Design review of a nanobody against S-adenosylmethionine decarboxylase proenzyme

The target was S-adenosylmethionine decarboxylase proenzyme from Weeksellaceae, possibly a single domain of it: MNPLSSKGLHILLTLETESEDLLLDSKGFLMFTEEILKTREVEIVGVTNHIFENNSFTSAVILKESHLCIHTWPEFKQLTFDVFLCNYTQDNTEKVEQIADEVVQYFKANTIQKHKIYR

The starting binder was a nanobody (VHH): EVQLVESGGGLVQPGRSLTLSCAASGFTVSDYVMGWYRQAPGKQRELVAAIGKNFTVYIDSVRGRFTISRDNAKNSIYLQMNSLRPEDTALYYCARPDYDEYGTYSTEYWGQGTQVTVSS

This is the structural model for those sequences.
Amino acid sequence: MNPLSSKGLHILLTLETESEDLLLDSKGFLMFTEEILKTREVEIVGVTNHIFENNSFTSAVILKESHLCIHTWPEFKQLTFDVFLCNYTQDNTEKVEQIADEVVQYFKANTIQKHKIYR
Amino acid sequence: EVQLVESGGGLVQPGRSLTLSCAASGFTVSDYVMGWYRQAPGKQRELVAAIGKNFTVYIDSVRGRFTISRDNAKNSIYLQMNSLRPEDTALYYCARPDYDEYGTYSTEYWGQGTQVTVSS
């Protein structure tokens, strides 16, 4: 098998939302993440999650072909999110874009910043 | 104790619609992620759609044609299947994936399945 590339699309988001309850619900976010990754055949190989005293959370989800991460800031009604899939065995560019769009939709968010980096 | 009973399958012509129903007992559907899966002849079972407290998700091949919904009063979920195609032919299952206290998948419960056949 010949790999296509070690590079891939990395999308980084800063989002703002009025759905404050979602910023405090790490379990809900991880269940959502499992389901959207299932629809795209993206395999989770590890998860690390931390819940702060105010119930904000940060999660790192290790994927077979890279990762995604989130950090919520309920005091600002904001979150940061990033998703990166390498193009080692296949072109994952569309999946990265779709996953980012699903996260925006999940939080009912306005996008404050969006960066697309091919790395 | 957990039971999931699917109904509403049948033989239909391409382009027509069907509504699948899944009646749940032993738990409250609004407290869980619920999903519709399908298994076509000779293929593995695949997720079609899922519904959680604050989300719905679909595979690309059914997006815009199928709609998952929940009726809390009837403790049931539904799959509205419009513009059916022959490739939608499959045994359709209702499922409840279980997640542990951290939101990580642990196991699931399945119904018996209802057959959908789309043919001329």
């Amino acid at each position: 098998m010949n790999p296509l590339s070690s590079k891939g699309l990395h999308i980084l988001l800063t989002l703002e939302t009025e759905s404050e309850d979602l910023l405090l619900d790490s379990k809900g976010f991880l269940m959502f993440t499992e389901e959207i990754l299932k629809t795209r055949e993206v395999e989770i190989v590890g998860v690390t999650n931390h819940i702060f005293e105010n119930n904000s959370f940060t999660s790192a989800v290790i994927l077979k072909e890279s990762h995604l991460c989130i950090h919520t800031w309920p005091e600002f009604k904001q979150l940061t999110f990033d998703v990166f899939l390498c193009n080692y065995t296949q072109d994952n560019t569309e999946k990265v874009e779709q996953i980012a769009d699903e996260v925006v939709q999940y939080f009912k968010a306005n996008t404050i910043q969006k960066h697309k980096i091919y790395r | 104790e957990v039971q999931l009973v699917e109904s509403g399958g049948g033989l239909v012509q391409p382009g027509r619609s069907l509504t699948l129903s899944c009646a749940a007992s032993g738990f409250t559907v609004s407290d869980y992620v619920m999903g519709w899966y399908r298994q076509a002849p000779g293929k593995q079972r695949e997720l079609v759609a899922a519904i959680g407290k604050n989300f719905t998700v679909y595979i690309d091949s059914v997006r815009g044609r199928f709609t998952i919904s929940r009726d809390n009063a009837k403790n049931s979920i539904y799959l509205q299947m419009n513009s059916l195609r022959p490739e939608d032919t499959a045994l359709y299952y209702c499922a409840r994936p279980d997640y542990d206290e951290y939101g990580t998948y642990s196991t699931e419960y399945w119904g018996q399945g209802t057959q959908v056949t789309v043919s001329s």

The site centered on a helical stretch of the target, where nonpolar Met31, Phe32 and Ile36 lay among Glu34, Glu35, Lys38 and Thr39. Target Leu22 and Tyr106, and a strand carrying Val47, lay nearby. Residues are numbered sequentially along each chain, not by an antibody scheme. All structures and effects on binding described here were computed rather than measured. Each trial was compared with the baseline, the best design up to that point.

Trial 1 made the mutation G103Q in CDR3 and was predicted to diminish binding sharply. Gly103 had only grazed target Lys27, Leu30 and Met31, whereas glutamine lay against Leu30 and Val47. Binder Val57 gained contact with target Phe32, and binder Leu47 lost target Thr39. The loop may have needed glycine's small size or backbone freedom more than the added contact.

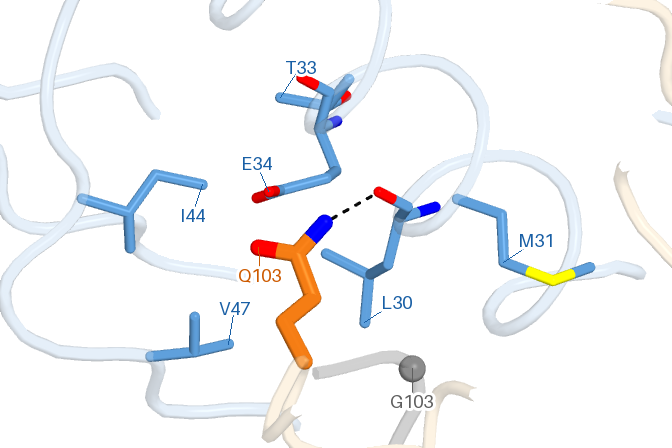
G103Q near target Leu30, Met31 and Val47, with the old binder laid onto the new pose, the old side chain in gray, the new in orange and target residues in blue. In every panel, a dashed line is a polar contact in that particular model; the text counts only contacts that most of the models share.

In trial 2, Y99E in CDR3 scored far below the baseline. Tyr99 had rested on target Met31 and Glu34 and hydrogen-bonded to Glu35, while the variant could not be placed reliably. Losing the ring and bringing a negative charge toward the target's glutamates were both plausible costs.

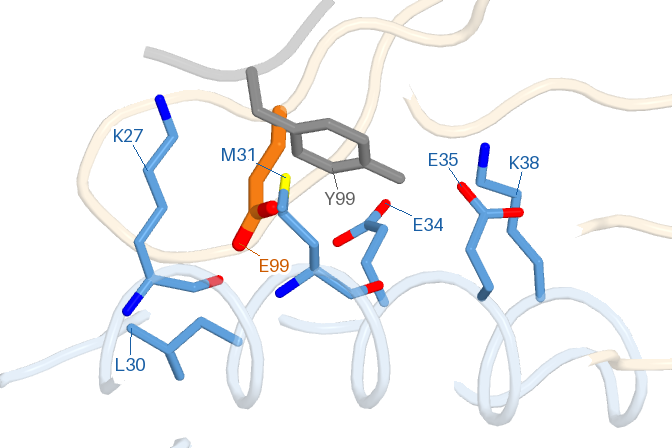
Y99E laid onto the earlier design's pose, beside target Met31, Glu34 and Glu35.

The CDR2 mutation N54M, in trial 3, was expected to give a much weaker binder. Asparagine and methionine both touched target Leu22, so the contacts did not explain the drop. Asparagine often suits tight turns, and it may have supported the shape of this loop.

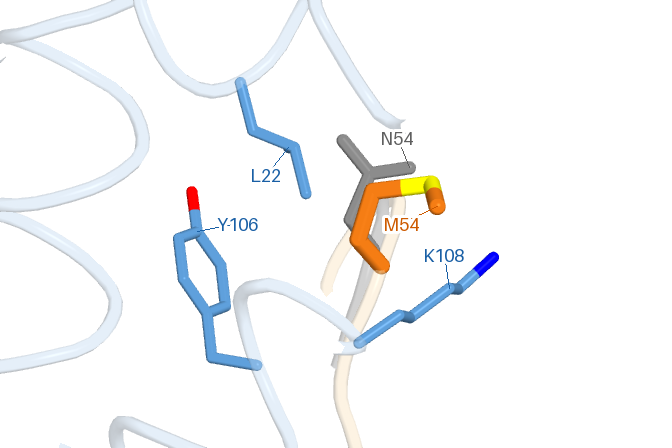
N54M with target Leu22, Tyr106 and Lys108.

Trial 4 introduced D100R in CDR3, which was expected to reduce affinity. Asp100 had been at the edge of contact with target Lys27, and arginine found no lasting partner. Reversing the charge may have removed a weak attraction to that lysine.

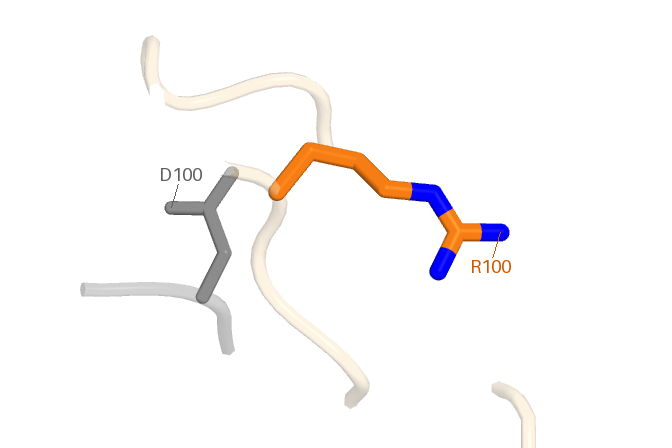
D100R, with no target residue close enough to be drawn.

At the same position, D100W in trial 5 was inferior by the score. In place of aspartate's glancing contact with target Lys27, tryptophan lay against Val47, hydrogen-bonded to that residue's backbone and bonded through its own backbone to Glu34. However, binder Leu47 lost target Thr39, binder Val57 lost target Ile36, and the salt bridge from binder Arg63 to target Glu102 disappeared. The local gains apparently came at the expense of the fit elsewhere.

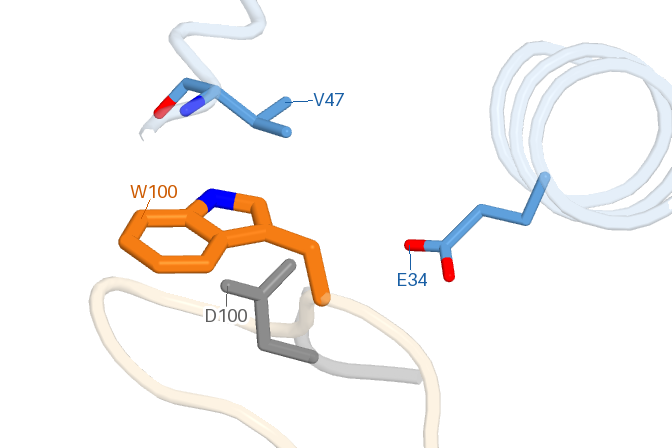
D100W with target Glu34 and Val47, the old binder laid onto the new pose.

Trial 6, Y99A, was predicted to diminish binding greatly. Alanine removed the ring that had covered target Met31 and Glu34, along with the hydroxyl available to Glu35, and no dependable pose emerged. Since alanine is neutral, the loss of tyrosine seemed damaging even without charge repulsion.

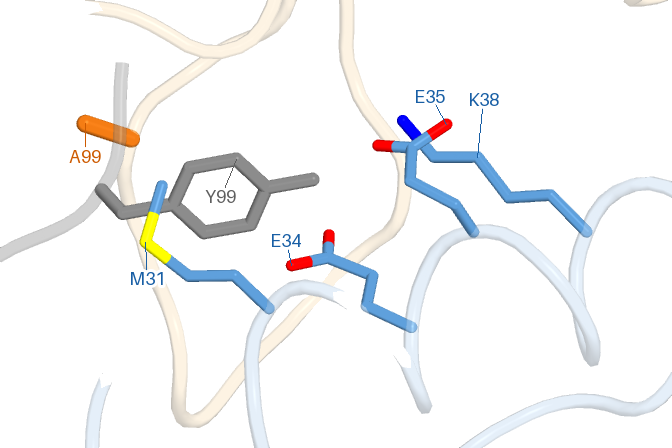
Y99A beside target Met31, Glu34, Glu35 and Lys38.

With Y105R in CDR3, trial 7 scored about level with the baseline, and the mutation was not kept. Tyr105 had leaned on target Glu34. Arginine retained that contact and formed salt bridges to Glu34 and Glu35, but also pressed against the positively charged Lys38, which lost its hydrogen bond with binder Tyr37. Gains and penalties probably canceled on this patch of mixed charge.

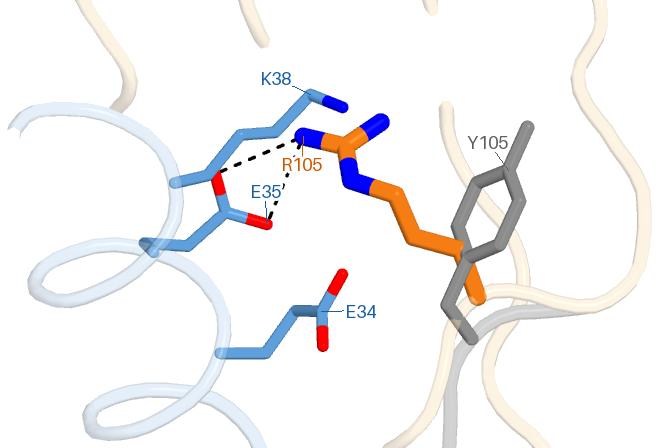
Y105R with target Glu34, Glu35 and Lys38.

Trial 8 placed F55L in CDR2 and was expected to reduce affinity severely. Phe55 had nestled among target Met31, Phe32, Glu35 and Tyr106, whereas with leucine the binder's position became uncertain. Hydrophobic character alone seemed insufficient, perhaps because leucine lacks the broad, flat face that suits aromatic neighbors.

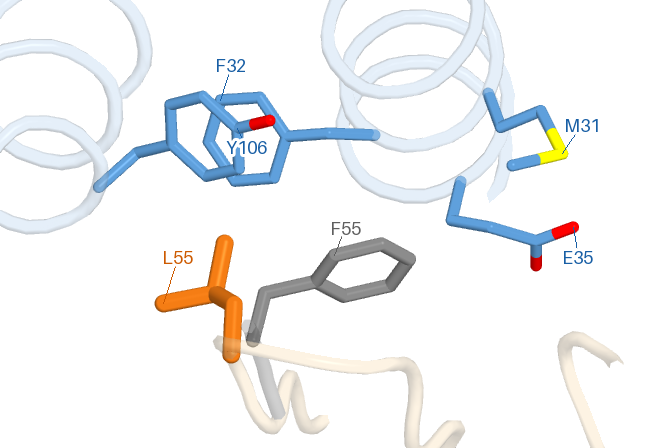
F55L laid onto the earlier design's pose, among target Met31, Phe32, Glu35 and Tyr106.

F55Y, in trial 9, scored below the baseline. Tyrosine kept the contacts with target Phe32 and Tyr106 but gave up Met31 and Glu35, and binder Asn54 lost target Leu22. A hydroxyl needs both room and a polar partner, and accommodating it may have shifted the ring and its loop.

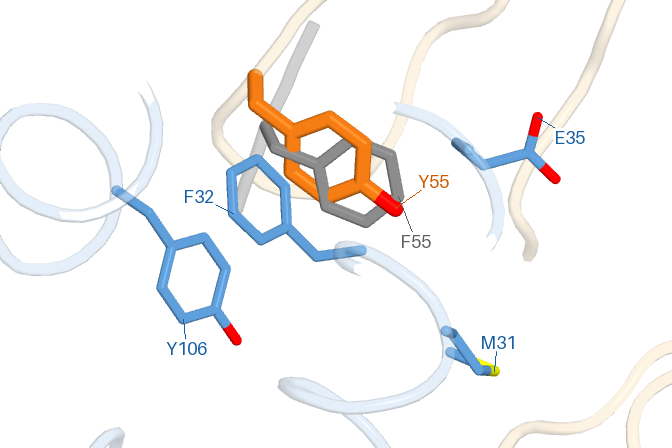
F55Y with target Met31, Phe32, Glu35 and Tyr106.

Trial 10 tested Y99N, which was far inferior by the score. Where tyrosine had engaged target Met31, Glu34 and Glu35, asparagine yielded no trustworthy arrangement of the complex. Taken with the glutamate and alanine results, this suggested that hydrogen-bonding ability could not substitute for the ring's reach and surface.

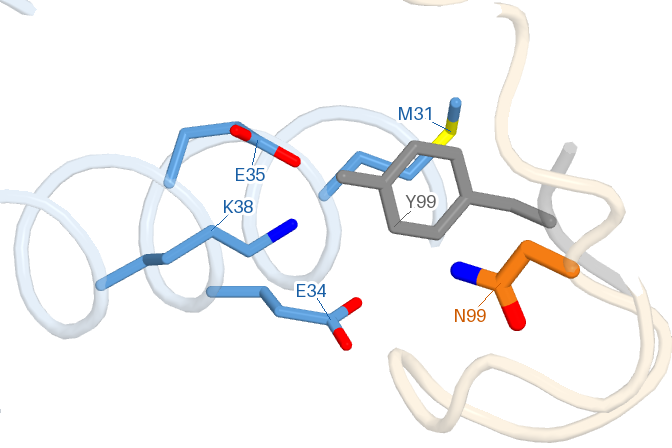
Y99N near target Met31, Glu34, Glu35 and Lys38.

In trial 11, the CDR1 variant V33K was expected to be a far weaker binder. Val33 had sat against target Met31 and Glu35, and the lysine variant had no reliable placement. Although lysine could in principle pair with that glutamate, a long, charged chain probably fitted poorly in the space valine had occupied.

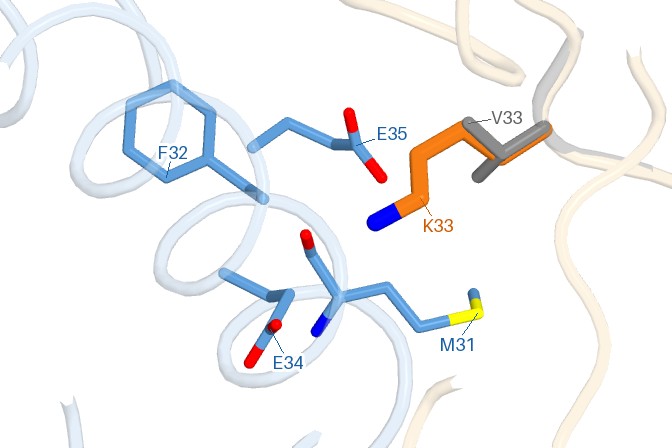
V33K laid onto the earlier design's pose, with target Met31, Phe32, Glu34 and Glu35.

Trial 12 made T104V in CDR3, which was predicted to boost binding and became part of the baseline. Thr104 had held no consistent contact, while valine met target Val47. Exchanging a hydroxyl for a methyl group preserved the branched shape and presumably offered a better match to that nonpolar strand residue.

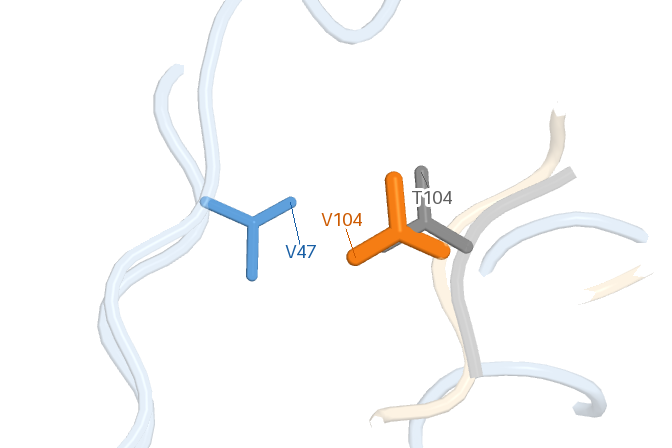
T104V beside target Val47.

Trial 13 repeated F55Y, now alongside Val104, and scored below the new baseline. The ring again held target Phe32 and Tyr106 while losing Met31 and Glu35. Binder Asn54 parted from target Leu22 as before, and binder Val33 also lost target Met31. The preference for phenylalanine thus held in both backgrounds.

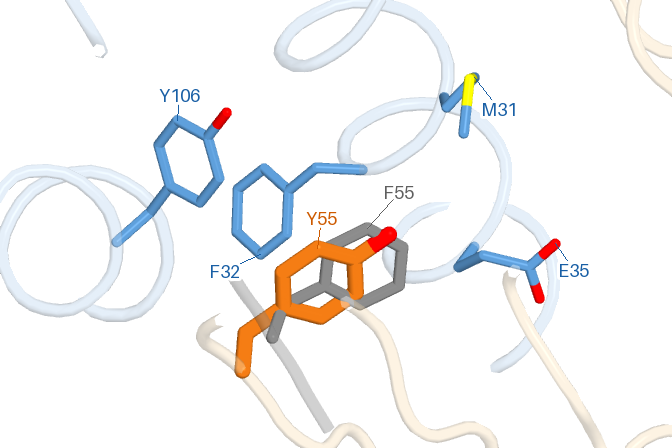
F55Y in trial 13, among target Met31, Phe32, Glu35 and Tyr106.

The CDR2 mutation I59L, in trial 14, was expected to enhance affinity and was carried forward with T104V. Both isomers contacted target Thr39. Elsewhere, binder Tyr105 gained contact with target Lys38, while binder Val104 lost target Val47. The different branching may have let the binder settle differently, but the contacts gave no clear reason for the gain.

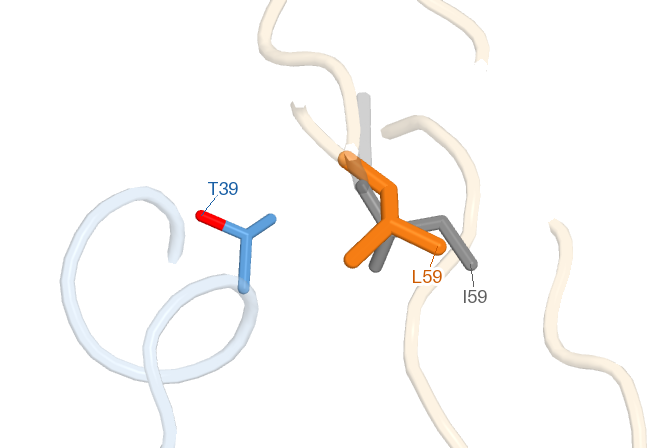
I59L beside target Thr39.

Trial 15, Y102D in CDR3, left predicted binding essentially unchanged and was not adopted. Tyrosine and aspartate each only brushed target Lys27 and Leu30. Tolerance of such a change in size and charge suggested that this side chain contributed little.

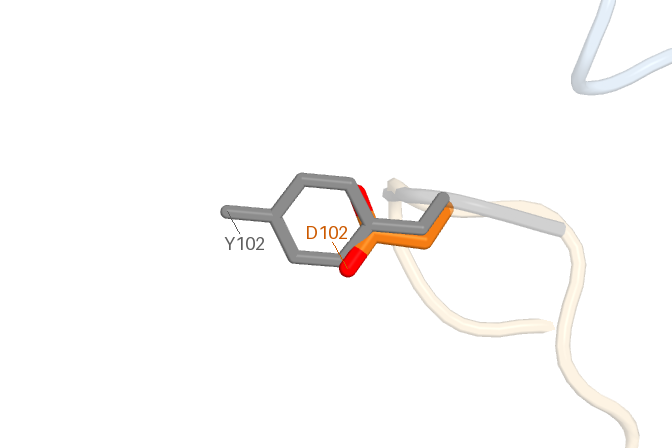
Y102D, with no target residue near enough to be shown.

In trial 16, P97K in CDR3 was superior by the score and joined the baseline. Pro97 had scarcely reached target Glu35 and Lys38. Lysine lay along Glu35 and formed a salt bridge with it, despite the nearby positive charge of Lys38. Binder Gly103 gained a backbone-to-backbone hydrogen bond with target Met31, and binder Tyr105 bonded through its backbone to target Glu34 and touched Ile44. In exchange, binder Val33 and Ala50 lost target Glu35, and binder Tyr37 lost its bond to target Lys38. The benefit could have come from the charge pair, from freeing the loop of proline's constraint, or from both.

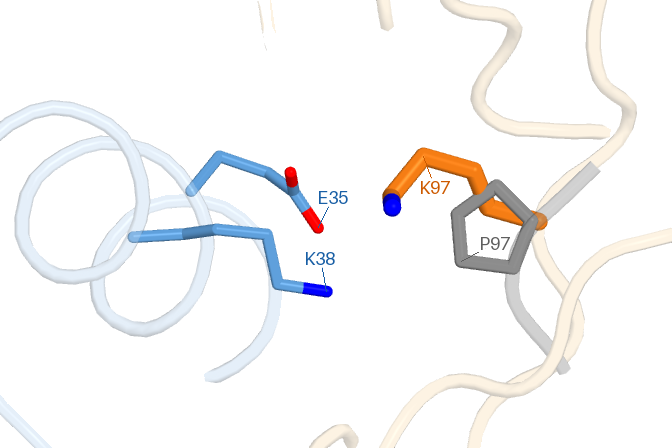
P97K with target Glu35 and Lys38.

Trial 17 introduced Y58L in CDR2 and scored about the same as the baseline, which was retained. Either side chain made only marginal contact with target Thr39. Binder Leu47 and Ala50 picked up contact with target Glu35, without evident benefit.

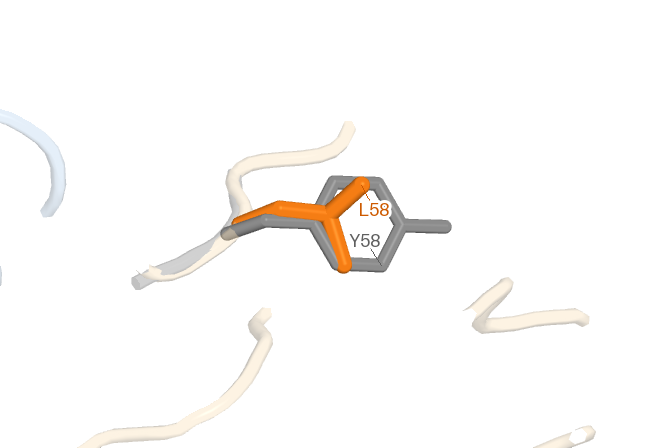
Y58L, with no target residue within drawing distance.

The best design overall combined T104V, I59L and P97K, and it scored far above the starting nanobody: EVQLVESGGGLVQPGRSLTLSCAASGFTVSDYVMGWYRQAPGKQRELVAAIGKNFTVYLDSVRGRFTISRDNAKNSIYLQMNSLRPEDTALYYCARKDYDEYGVYSTEYWGQGTQVTVSS

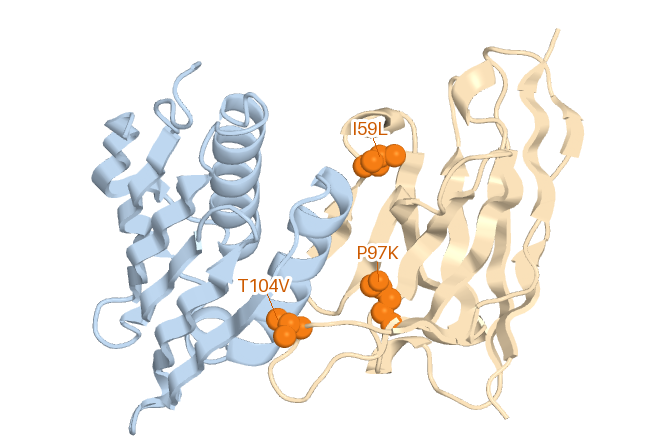
The whole final complex, with the target in pale blue, the binder in pale orange and the side chains changed by I59L, P97K and T104V as orange spheres.

The final interface was modelled with confidence, and the predictions favored a binder built around target Met31 and Glu35. Binder position 55 called for phenylalanine against those residues and target Phe32 and Tyr106. Position 99 called for tyrosine, touching target Met31 and hydrogen-bonding to Glu35, and position 97 did better with a lysine paired to that same glutamate. Binder Val33, Asn54 and Gly103 were each preferred to the one larger replacement tried. Leucine at 59 and valine at 104 were also favored, although neither kept a steady target contact in the final model.

Other binder residues supported that model but were never varied. Val57 lay on target Phe32, Glu35 and Ile36, and Leu47 on target Lys38 and Thr39. Binder Asp60, Arg63 and Glu108 formed salt bridges with target Arg40, Glu102 and Lys38, respectively, while binder Ser106 hydrogen-bonded to target Glu34 and Lys38. Binder Tyr105, whose replacement by arginine had made little difference earlier, ended up against target Ile44 and bonded to the backbone of Val45 and Gly46, so that tolerance may not have persisted.

The predictions argued against removing the ring at binder position 55 or 99, adding a hydroxyl at 55, placing long side chains at 33, 54 or 103, and exchanging Asp100 for arginine or tryptophan. The peripheral positions 58 and 102 were indifferent to the mutations tried. Added contacts alone were a poor guide: the predictions favored keeping the aromatic anchors, making small nonpolar adjustments around them, and adding positive charge where it could reach target Glu35 without unseating them.